# Mutating a minibinder against a fungal SPX protein

Our target was the SPX domain-containing protein from the Fusarium sambucinum species complex.

Target sequence: MNFHERNQVSGNTTGQQTPAMEVTIPASFKSRHHLKKTQEKILTNIKVKREDFRTMEAKDIQQRTKDLDETSRKSKVAVEKMSDAITLFYDDRVENLYQKRKAAYDSLEGQEDYKLKHFLVTLRYSVGLRVWWMNQRKYAKIQELQDAVDKLKMSCFMARLTDGGKEPNNVFTFA

Starting minibinder: MTKEEKEEKIEELKSEMTDINDEINSLLRESYYNKDLDDDDVEDKVEELDKELSKKESEIFKILDE

Folding the sequences together gives this model.
Amino acid sequence: MNFHERNQVSGNTTGQQTPAMEVTIPASFKSRHHLKKTQEKILTNIKVKREDFRTMEAKDIQQRTKDLDETSRKSKVAVEKMSDAITLFYDDRVENLYQKRKAAYDSLEGQEDYKLKHFLVTLRYSVGLRVWWMNQRKYAKIQELQDAVDKLKMSCFMARLTDGGKEPNNVFTFA
Amino acid sequence: MTKEEKEEKIEELKSEMTDINDEINSLLRESYYNKDLDDDDVEDKVEELDKELSKKESEIFKILDE
Repeated sequence: MNFHERNQVSGNTTGQQTPAMEVTIPASFKSRHHLKKTQEKILTNIKVKREDFRTMEAKDIQQRTKDLDETSRKSKVAVEKMSDAITLFYDDRVENLYQKRKAAYDSLEGQEDYKLKHFLVTLRYSVGLRVWWMNQRKYAKIQELQDAVDKLKMSCFMARLTDGGKEPNNVFTFA
Repeated sequence: MTKEEKEEKIEELKSEMTDINDEINSLLRESYYNKDLDDDDVEDKVEELDKELSKKESEIFKILDE
């Protein structure tokens, strides 16, 4: 009973207008390492919240309904913001690959050496595989975030349903 | 540097670039088939190899400008 009251959000004062960096999702990432660590933090946070909901007693769920909604909403907003930043990060890298290929091709516009031009065209095939691979990485990271939010939403929904039923419904467990 | 020496150096650089490009493609193919391979380590290695590729390309253009 008293345990969940420690977790209530005290409305009103944030104390610091710019909180510590560890909860910040930038609009764009400069390094893949920072992007990776930020995504790991988001996924871990969602997993912890999902496990809290899975083990929460029915009386605590009723008393914390607003917190459940707010937690789900905040997690969705964080995933959307992170997904946009991932998209920008990989799309910029794909654009840089195309710009390098275009610059190499344009540097040879006045050259008569067709064998060198052919060689650089061969590098364009390599760019195609790299573009495909980067798009696969982008979509995989975004899907991982969406799957995490979907699991959290399901756990919130199932936790609320146990409030309407006793014992037979207490075995709501996701593997 | 003679015209023949320039051409020989350029062919050497093209051969080295081909080897680097083949290594990049091999890493990307392995990343697709090997689910245990850390994709971030693959990205790091590809980025390193791409920098070497760019350096050798720049050396070719320097020779062409001489």

Every structure and binding outcome here was a computed prediction, with no affinity measurement behind it.

## Along the binder's two helices

We began with Ile24→Trp, which left predicted binding about the same. Ile24, on the binder's first helix, lay against the target's Arg130, and the much larger tryptophan found that same partner. The starting design remained the parent, the best design so far and the basis for the next mutant.

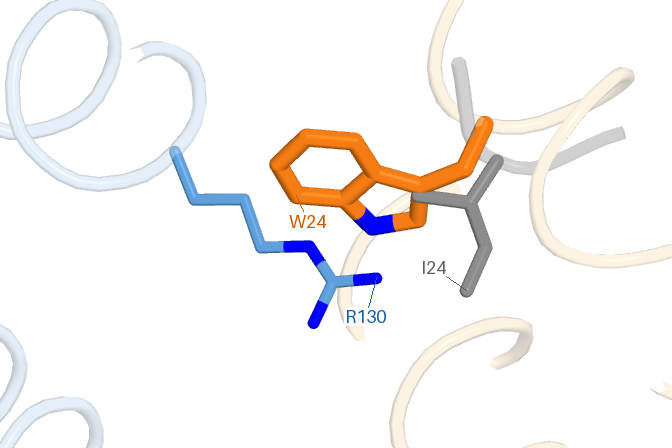
Ile24→Trp beside target Arg130, with the old side chain in gray, the new one in orange and target residues in blue. Only one of the repeated predictions is pictured each time, with dashes for its possible hydrogen bonds; the text counts only contacts that most of the models share.

Asn25→Ile + Phe61→Gln also made little predicted difference. Isoleucine kept position 25 against target Leu129 but could not make asparagine's hydrogen bond to Ser126. On the second helix, position 61 left target Ser107 and Leu108 and only grazed Lys117. New contacts elsewhere with target Leu116 and Leu120 may have compensated. Neither mutation was kept.

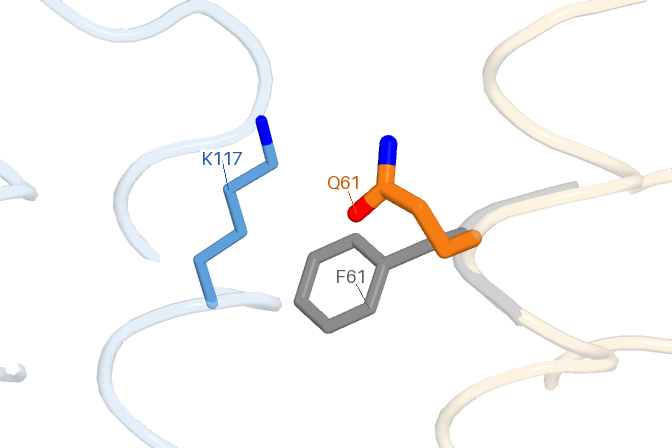
Phe61→Gln near target Lys117, with the old binder laid onto the new pose.

With Ser31→Gly + Tyr32→Asn, predicted binding was stronger. Ser31 had rested on target Trp133 and hydrogen-bonded to it, whereas glycine hardly reached it. Next door, Tyr32 had contacted target Trp132; the smaller asparagine touched both tryptophans and hydrogen-bonded to target Arg137. An amide oxygen is a good partner for arginine, and losing the serine may have made room, but we could not divide the credit. This mutant became the parent.

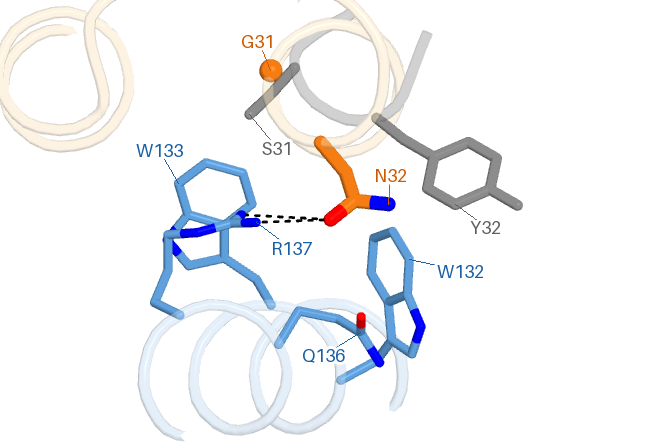
Ser31→Gly + Tyr32→Asn with target Trp132, Trp133, Gln136 and Arg137.

## Around target Leu129 and Arg130

Leu28→Ala was predicted to bind worse. From the first helix, leucine had reached target Leu129, Arg130 and Trp133. Alanine's lone methyl group no longer reached Arg130, and binder Ile24 lost touch with that residue too. Arginine has a hydrocarbon stem beneath its charge, so the shorter side chain probably left useful nonpolar surface uncovered. Leucine stayed.

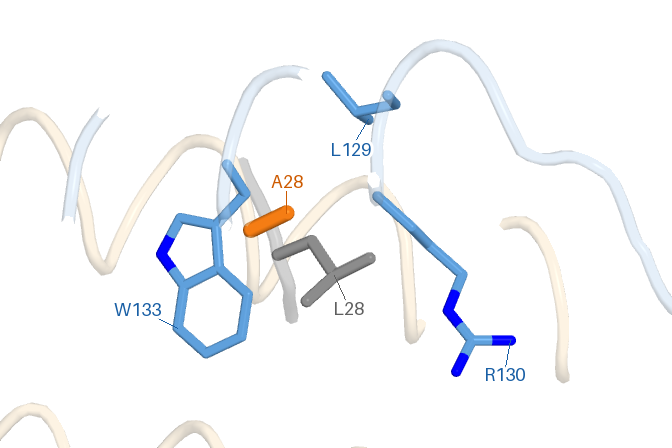
Leu28→Ala with target Leu129, Arg130 and Trp133.

Leu28→Tyr + Glu57→Phe brought a large predicted loss. Tyrosine retained leucine's partners. On the second helix, however, Glu57 had formed a salt bridge with target Arg124 and a hydrogen bond with Tyr125, and phenylalanine offered only packing against target Ala104, Leu120 and Arg124. Removing an arginine's charge partner was a plausible cause, though this pair could not establish it. Both mutations were dropped.

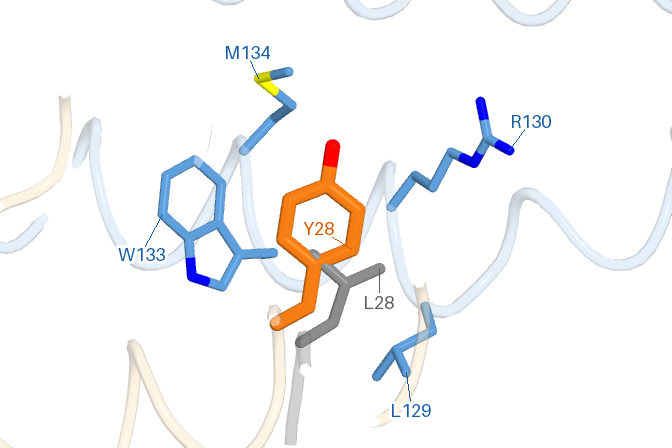
Leu28→Tyr with target Leu129, Arg130, Trp133 and Met134.

For Asp50→Asn, predicted binding was essentially unchanged. The aspartate, on the second helix, had formed a salt bridge with target Arg130. Its neutral counterpart gave that up and merely brushed target Arg124. This particular charge pair therefore seemed dispensable, but with nothing gained, the parent stood.

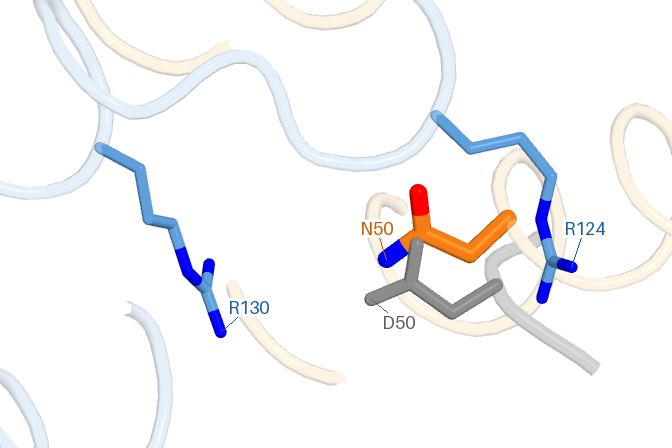
Asp50→Asn near target Arg124 and Arg130.

Arg29→Ile was predicted to boost binding. Both side chains lay against target Leu129 from the first helix. Isoleucine is a natural hydrophobic partner for leucine, and removing a positive charge may also have helped near an arginine-rich surface. Contacts shifted farther away as well: binder Ile10 and Lys14 picked up target Leu116, and binder Met17 moved from target Phe119 to Leu120. Ile29 joined Gly31 and Asn32 in the new parent.

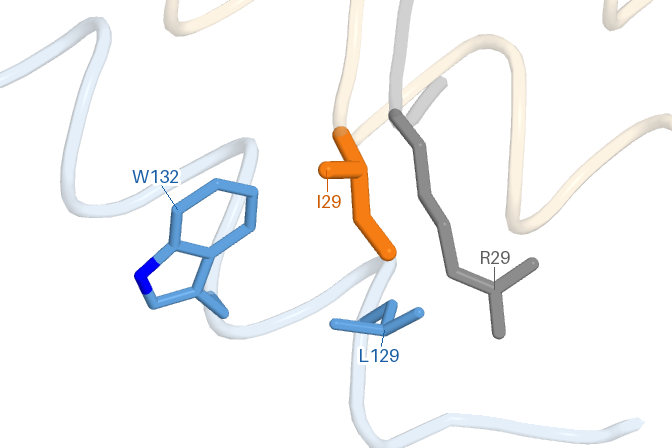
Arg29→Ile with target Leu129 and Trp132.

## The patch at target Phe119 and Leu123

Thr18→Ile was predicted to bind about as well as that parent. Threonine, on the first helix, had only skimmed target Phe119 and Leu123, and isoleucine settled against both. Meanwhile, binder Ile10 and Lys14 lost target Leu116, so a better local fit may have been offset elsewhere. Threonine was retained.

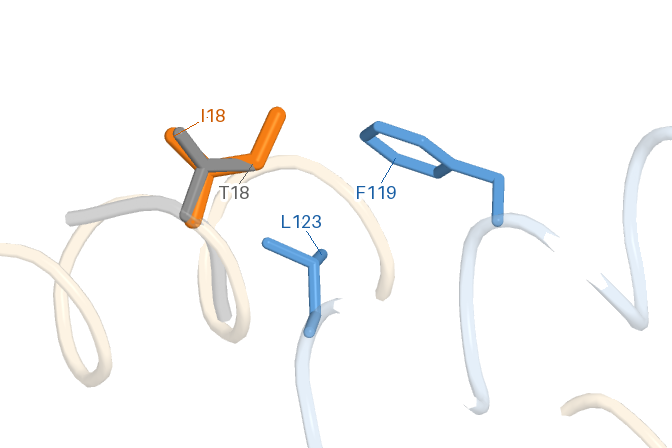
Thr18→Ile beside target Phe119 and Leu123.

## The target's basic residues and their neighbours

Predicted binding was weaker for Glu43→Asp + Asp50→Asn, both on the second helix. Shorter by a methylene group, Asp43 kept the salt bridge to target Arg32 and the hydrogen bond to Trp133, but no longer packed against that tryptophan. Asn50 again gave up the bridge to target Arg130. Since Asp50→Asn had been neutral in the previous parent, glutamate's lost reach was the likelier cause, though it was not tested alone. The pair was discarded.

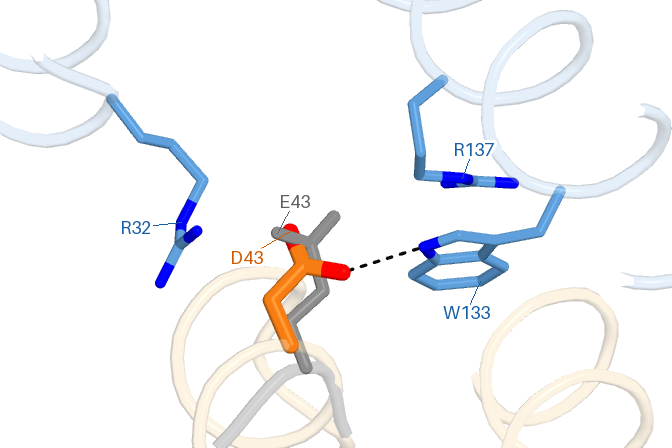
Glu43→Asp with target Arg32, Trp133 and Arg137.

Asp40→Glu produced no clear predicted change. Asp40, on the second helix, had formed salt bridges with target Arg32 and Lys36. The longer glutamate kept the bridge to Lys36 and simply leaned on Arg32. Either acid appeared to suit this positive patch, and the parent kept its aspartate.

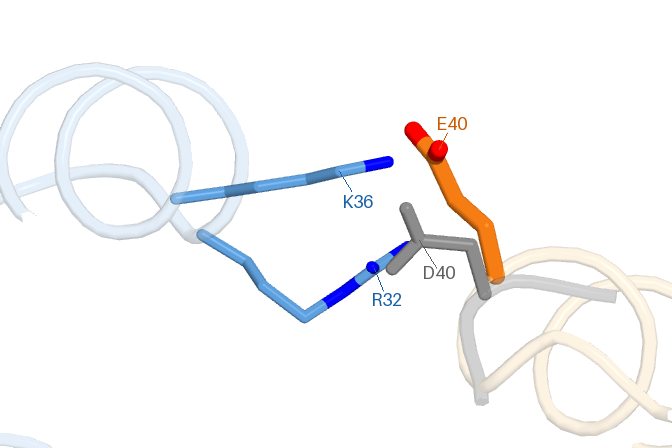
Asp40→Glu beside target Arg32 and Lys36.

Asp50→Glu + Phe61→Ile was predicted to diminish binding. Glutamate preserved the salt bridge to target Arg130. In this parent, Phe61 rested on target Lys117 and Leu120, while isoleucine found no lasting contact, and nearby binder Leu64 lost target Asp113. It would be tempting to blame the missing ring, but a preserved salt bridge did not prove that the longer acid fitted equally well. Neither mutation went forward.

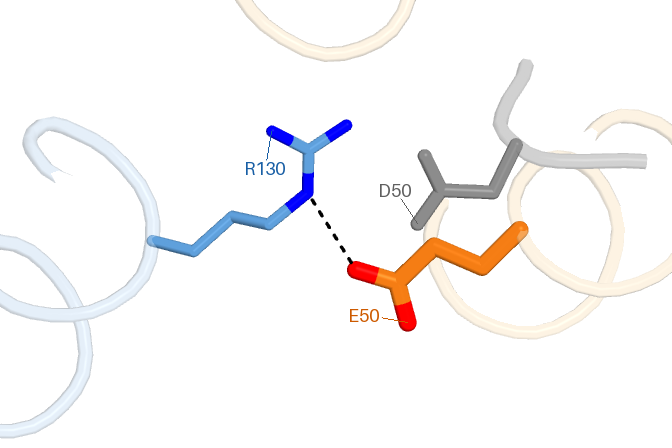
Asp50→Glu beside target Arg130.

Leu28→Val + Asp50→Asn gave a predicted loss. Valine held on to target Trp133 but fell short of Leu129 and Arg130, while Asn50 lost its salt bridge to that arginine. Binder Glu43 also lost its hydrogen bond to target Trp133. Recall the alanine mutant: a short side chain at position 28 again looked unfavorable, although here a second mutation came with it. The parent stayed.

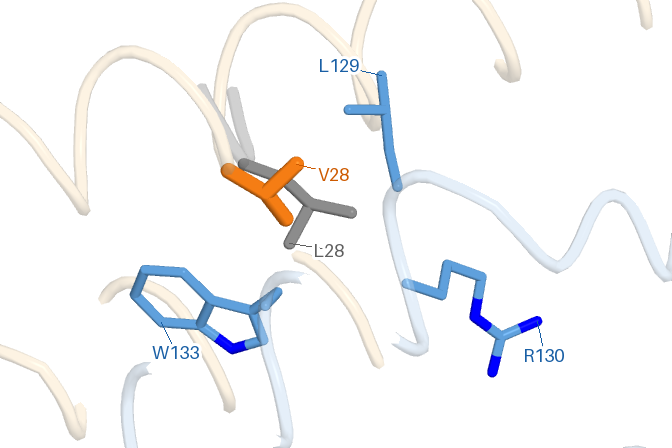
Leu28→Val with target Leu129, Arg130 and Trp133.

With Ser54→Ala, predicted binding held steady. On the second helix, both side chains were only just within reach of target Arg124, so the serine hydroxyl apparently contributed little. The mutation was not adopted.

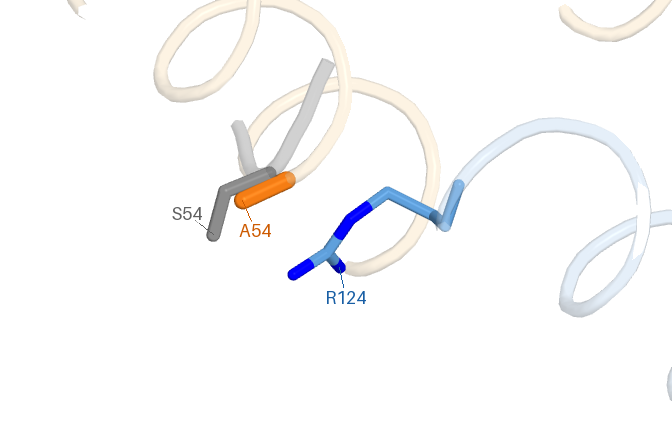
Ser54→Ala near target Arg124.

## The surfaces around target Lys117 and Trp133

Gly31→Ile + Phe61→Asp was predicted to bind far worse. Isoleucine, like glycine, scarcely touched target Trp133, but its neighbour, binder Asn32, lost contact with target Trp133 and Gln136, along with its hydrogen bond to Arg137. Aspartate at 61 kept none of the ring's contacts with target Lys117 and Leu120. Bulk at 31 may have displaced the asparagine, and a charge at 61 may have carried its own cost. Both were left behind.

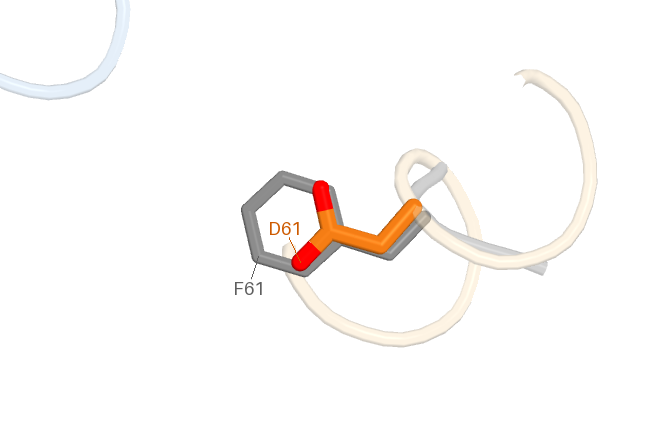
Phe61→Asp, with the old binder laid onto the new pose.

Leu28→Tyr, this time alone, left predicted binding about level. The ring covered target Leu129, Arg130 and Trp133, as leucine had, although binder Glu43 lost its salt bridge to target Arg32. That pointed toward Glu57→Phe, or the combination, as the source of the earlier large predicted loss, with the caveat that the parents differed. Leucine remained.

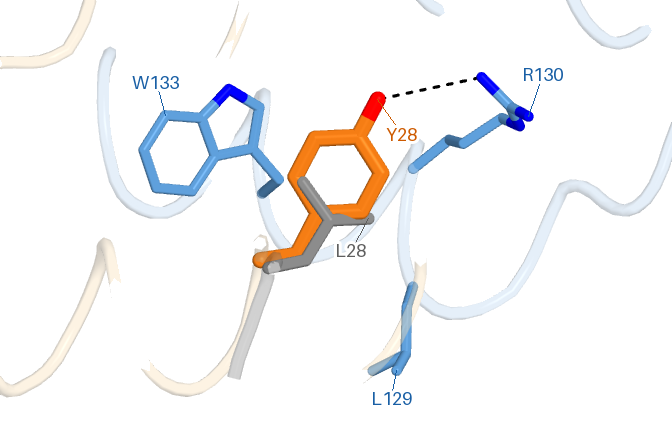
Leu28→Tyr with target Leu129, Arg130 and Trp133.

Phe61→Ser made no appreciable difference to predicted binding. Serine gave up the packing against target Lys117 and Leu120 and found no stable replacement. So the missing ring alone could not readily explain the predicted losses of the pairs containing Ile61 or Asp61. The accompanying mutations, or those particular replacements, presumably mattered. The parent kept Phe61.

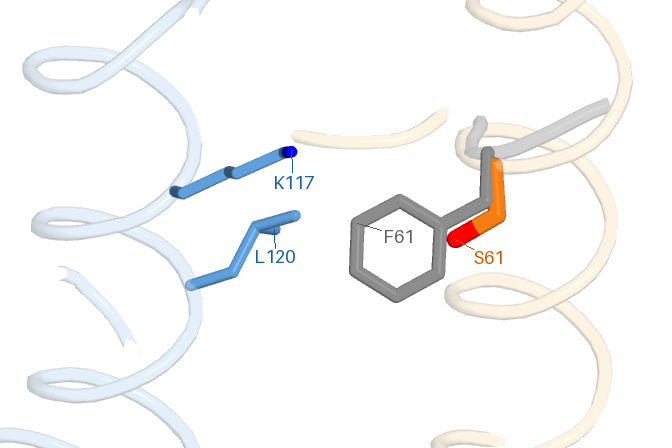
Phe61→Ser near target Lys117 and Leu120.

For Leu28→Glu, predicted binding was much weaker. Glutamate still lay against target Arg130 and Trp133, and even gained a salt bridge to Arg137. But it lost target Leu129, and binder Asn32 lost both its contact with target Gln136 and its hydrogen bond to Arg137. Stripping water from a carboxylate is costly, and the new bridge probably could not repay that in a spot suited to leucine. The mutant was set aside.

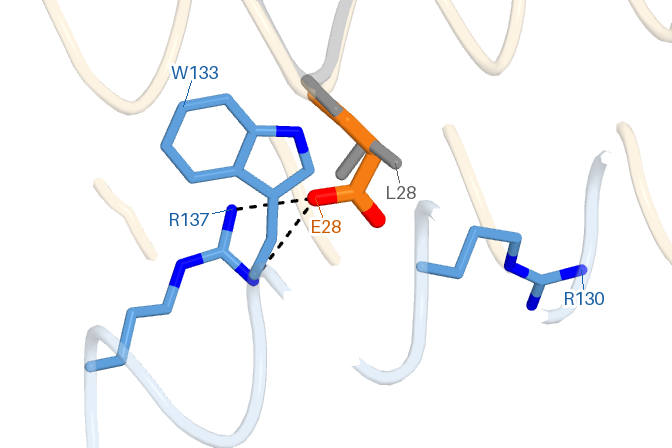
Leu28→Glu with target Arg130, Trp133 and Arg137, the old binder laid onto the new pose.

Leu28→Val + Asp44→Ser was predicted to diminish binding sharply. Valine touched target Leu129 and Trp133 here, but again missed Arg130. On the second helix, serine replaced Asp44's salt bridge to target Arg32 with a glancing contact, and elsewhere binder Asn32 came away from target Trp133. Reduced packing and a lost charge pair may have added up, though neither mutation was tested alone. The parent was unchanged.

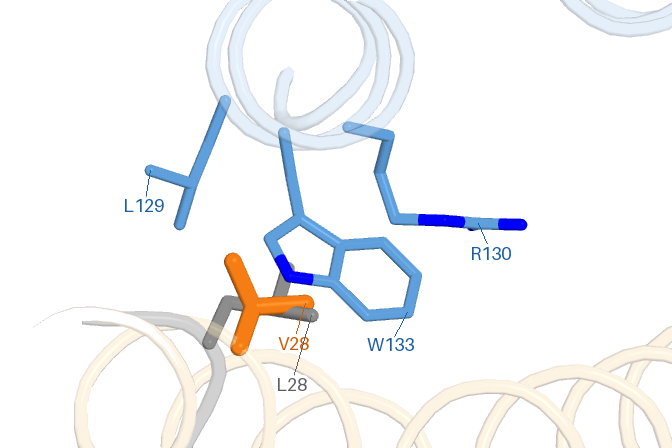
Leu28→Val beside target Leu129, Arg130 and Trp133.

## The whole interface

The best design overall carried Arg29→Ile + Ser31→Gly + Tyr32→Asn. It was predicted to bind far better than the starting design, and its interface was modelled with confidence.

Final minibinder: MTKEEKEEKIEELKSEMTDINDEINSLLIEGNYNKDLDDDDVEDKVEELDKELSKKESEIFKILDE

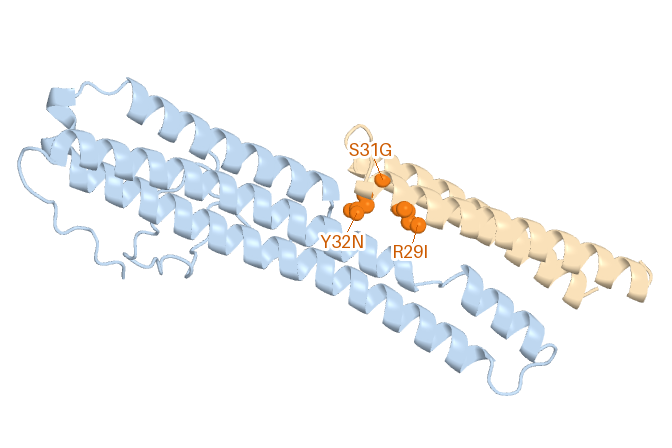
The final complex, with the target in pale blue, the binder in pale orange and the side chains that differ from the start as orange spheres.

So what did this target want from a binder? On the first helix, the predictions favored a sizeable, largely nonpolar residue at 28, leucine or tyrosine, spanning target Leu129, Arg130 and Trp133. They preferred isoleucine to arginine at 29, and favored Gly31 together with Asn32, whose amide reached target Arg137. Binder Ile10, Lys14 and Met17 extended the modelled interface over the target's hydrophobic Leu116, Phe119, Leu120 and Leu123.

On the second helix, the predictions favored keeping acids opposite the target's basic residues: either acid at 40, Glu43 and Asp44 facing target Arg32, and Glu57 facing target Arg124. The evidence for those last three came only from paired mutations. Binder positions 18, 24, 50, 54 and 61 each tolerated a single mutation without a predicted gain.

The predictions argued against a short or acidic side chain at 28 and, less certainly, against bulk at 31 combined with an acid at 61. In these models, the target was best served by nonpolar cover over its Leu129 and Trp133, with the binder's negative charges meeting the basic residues around them.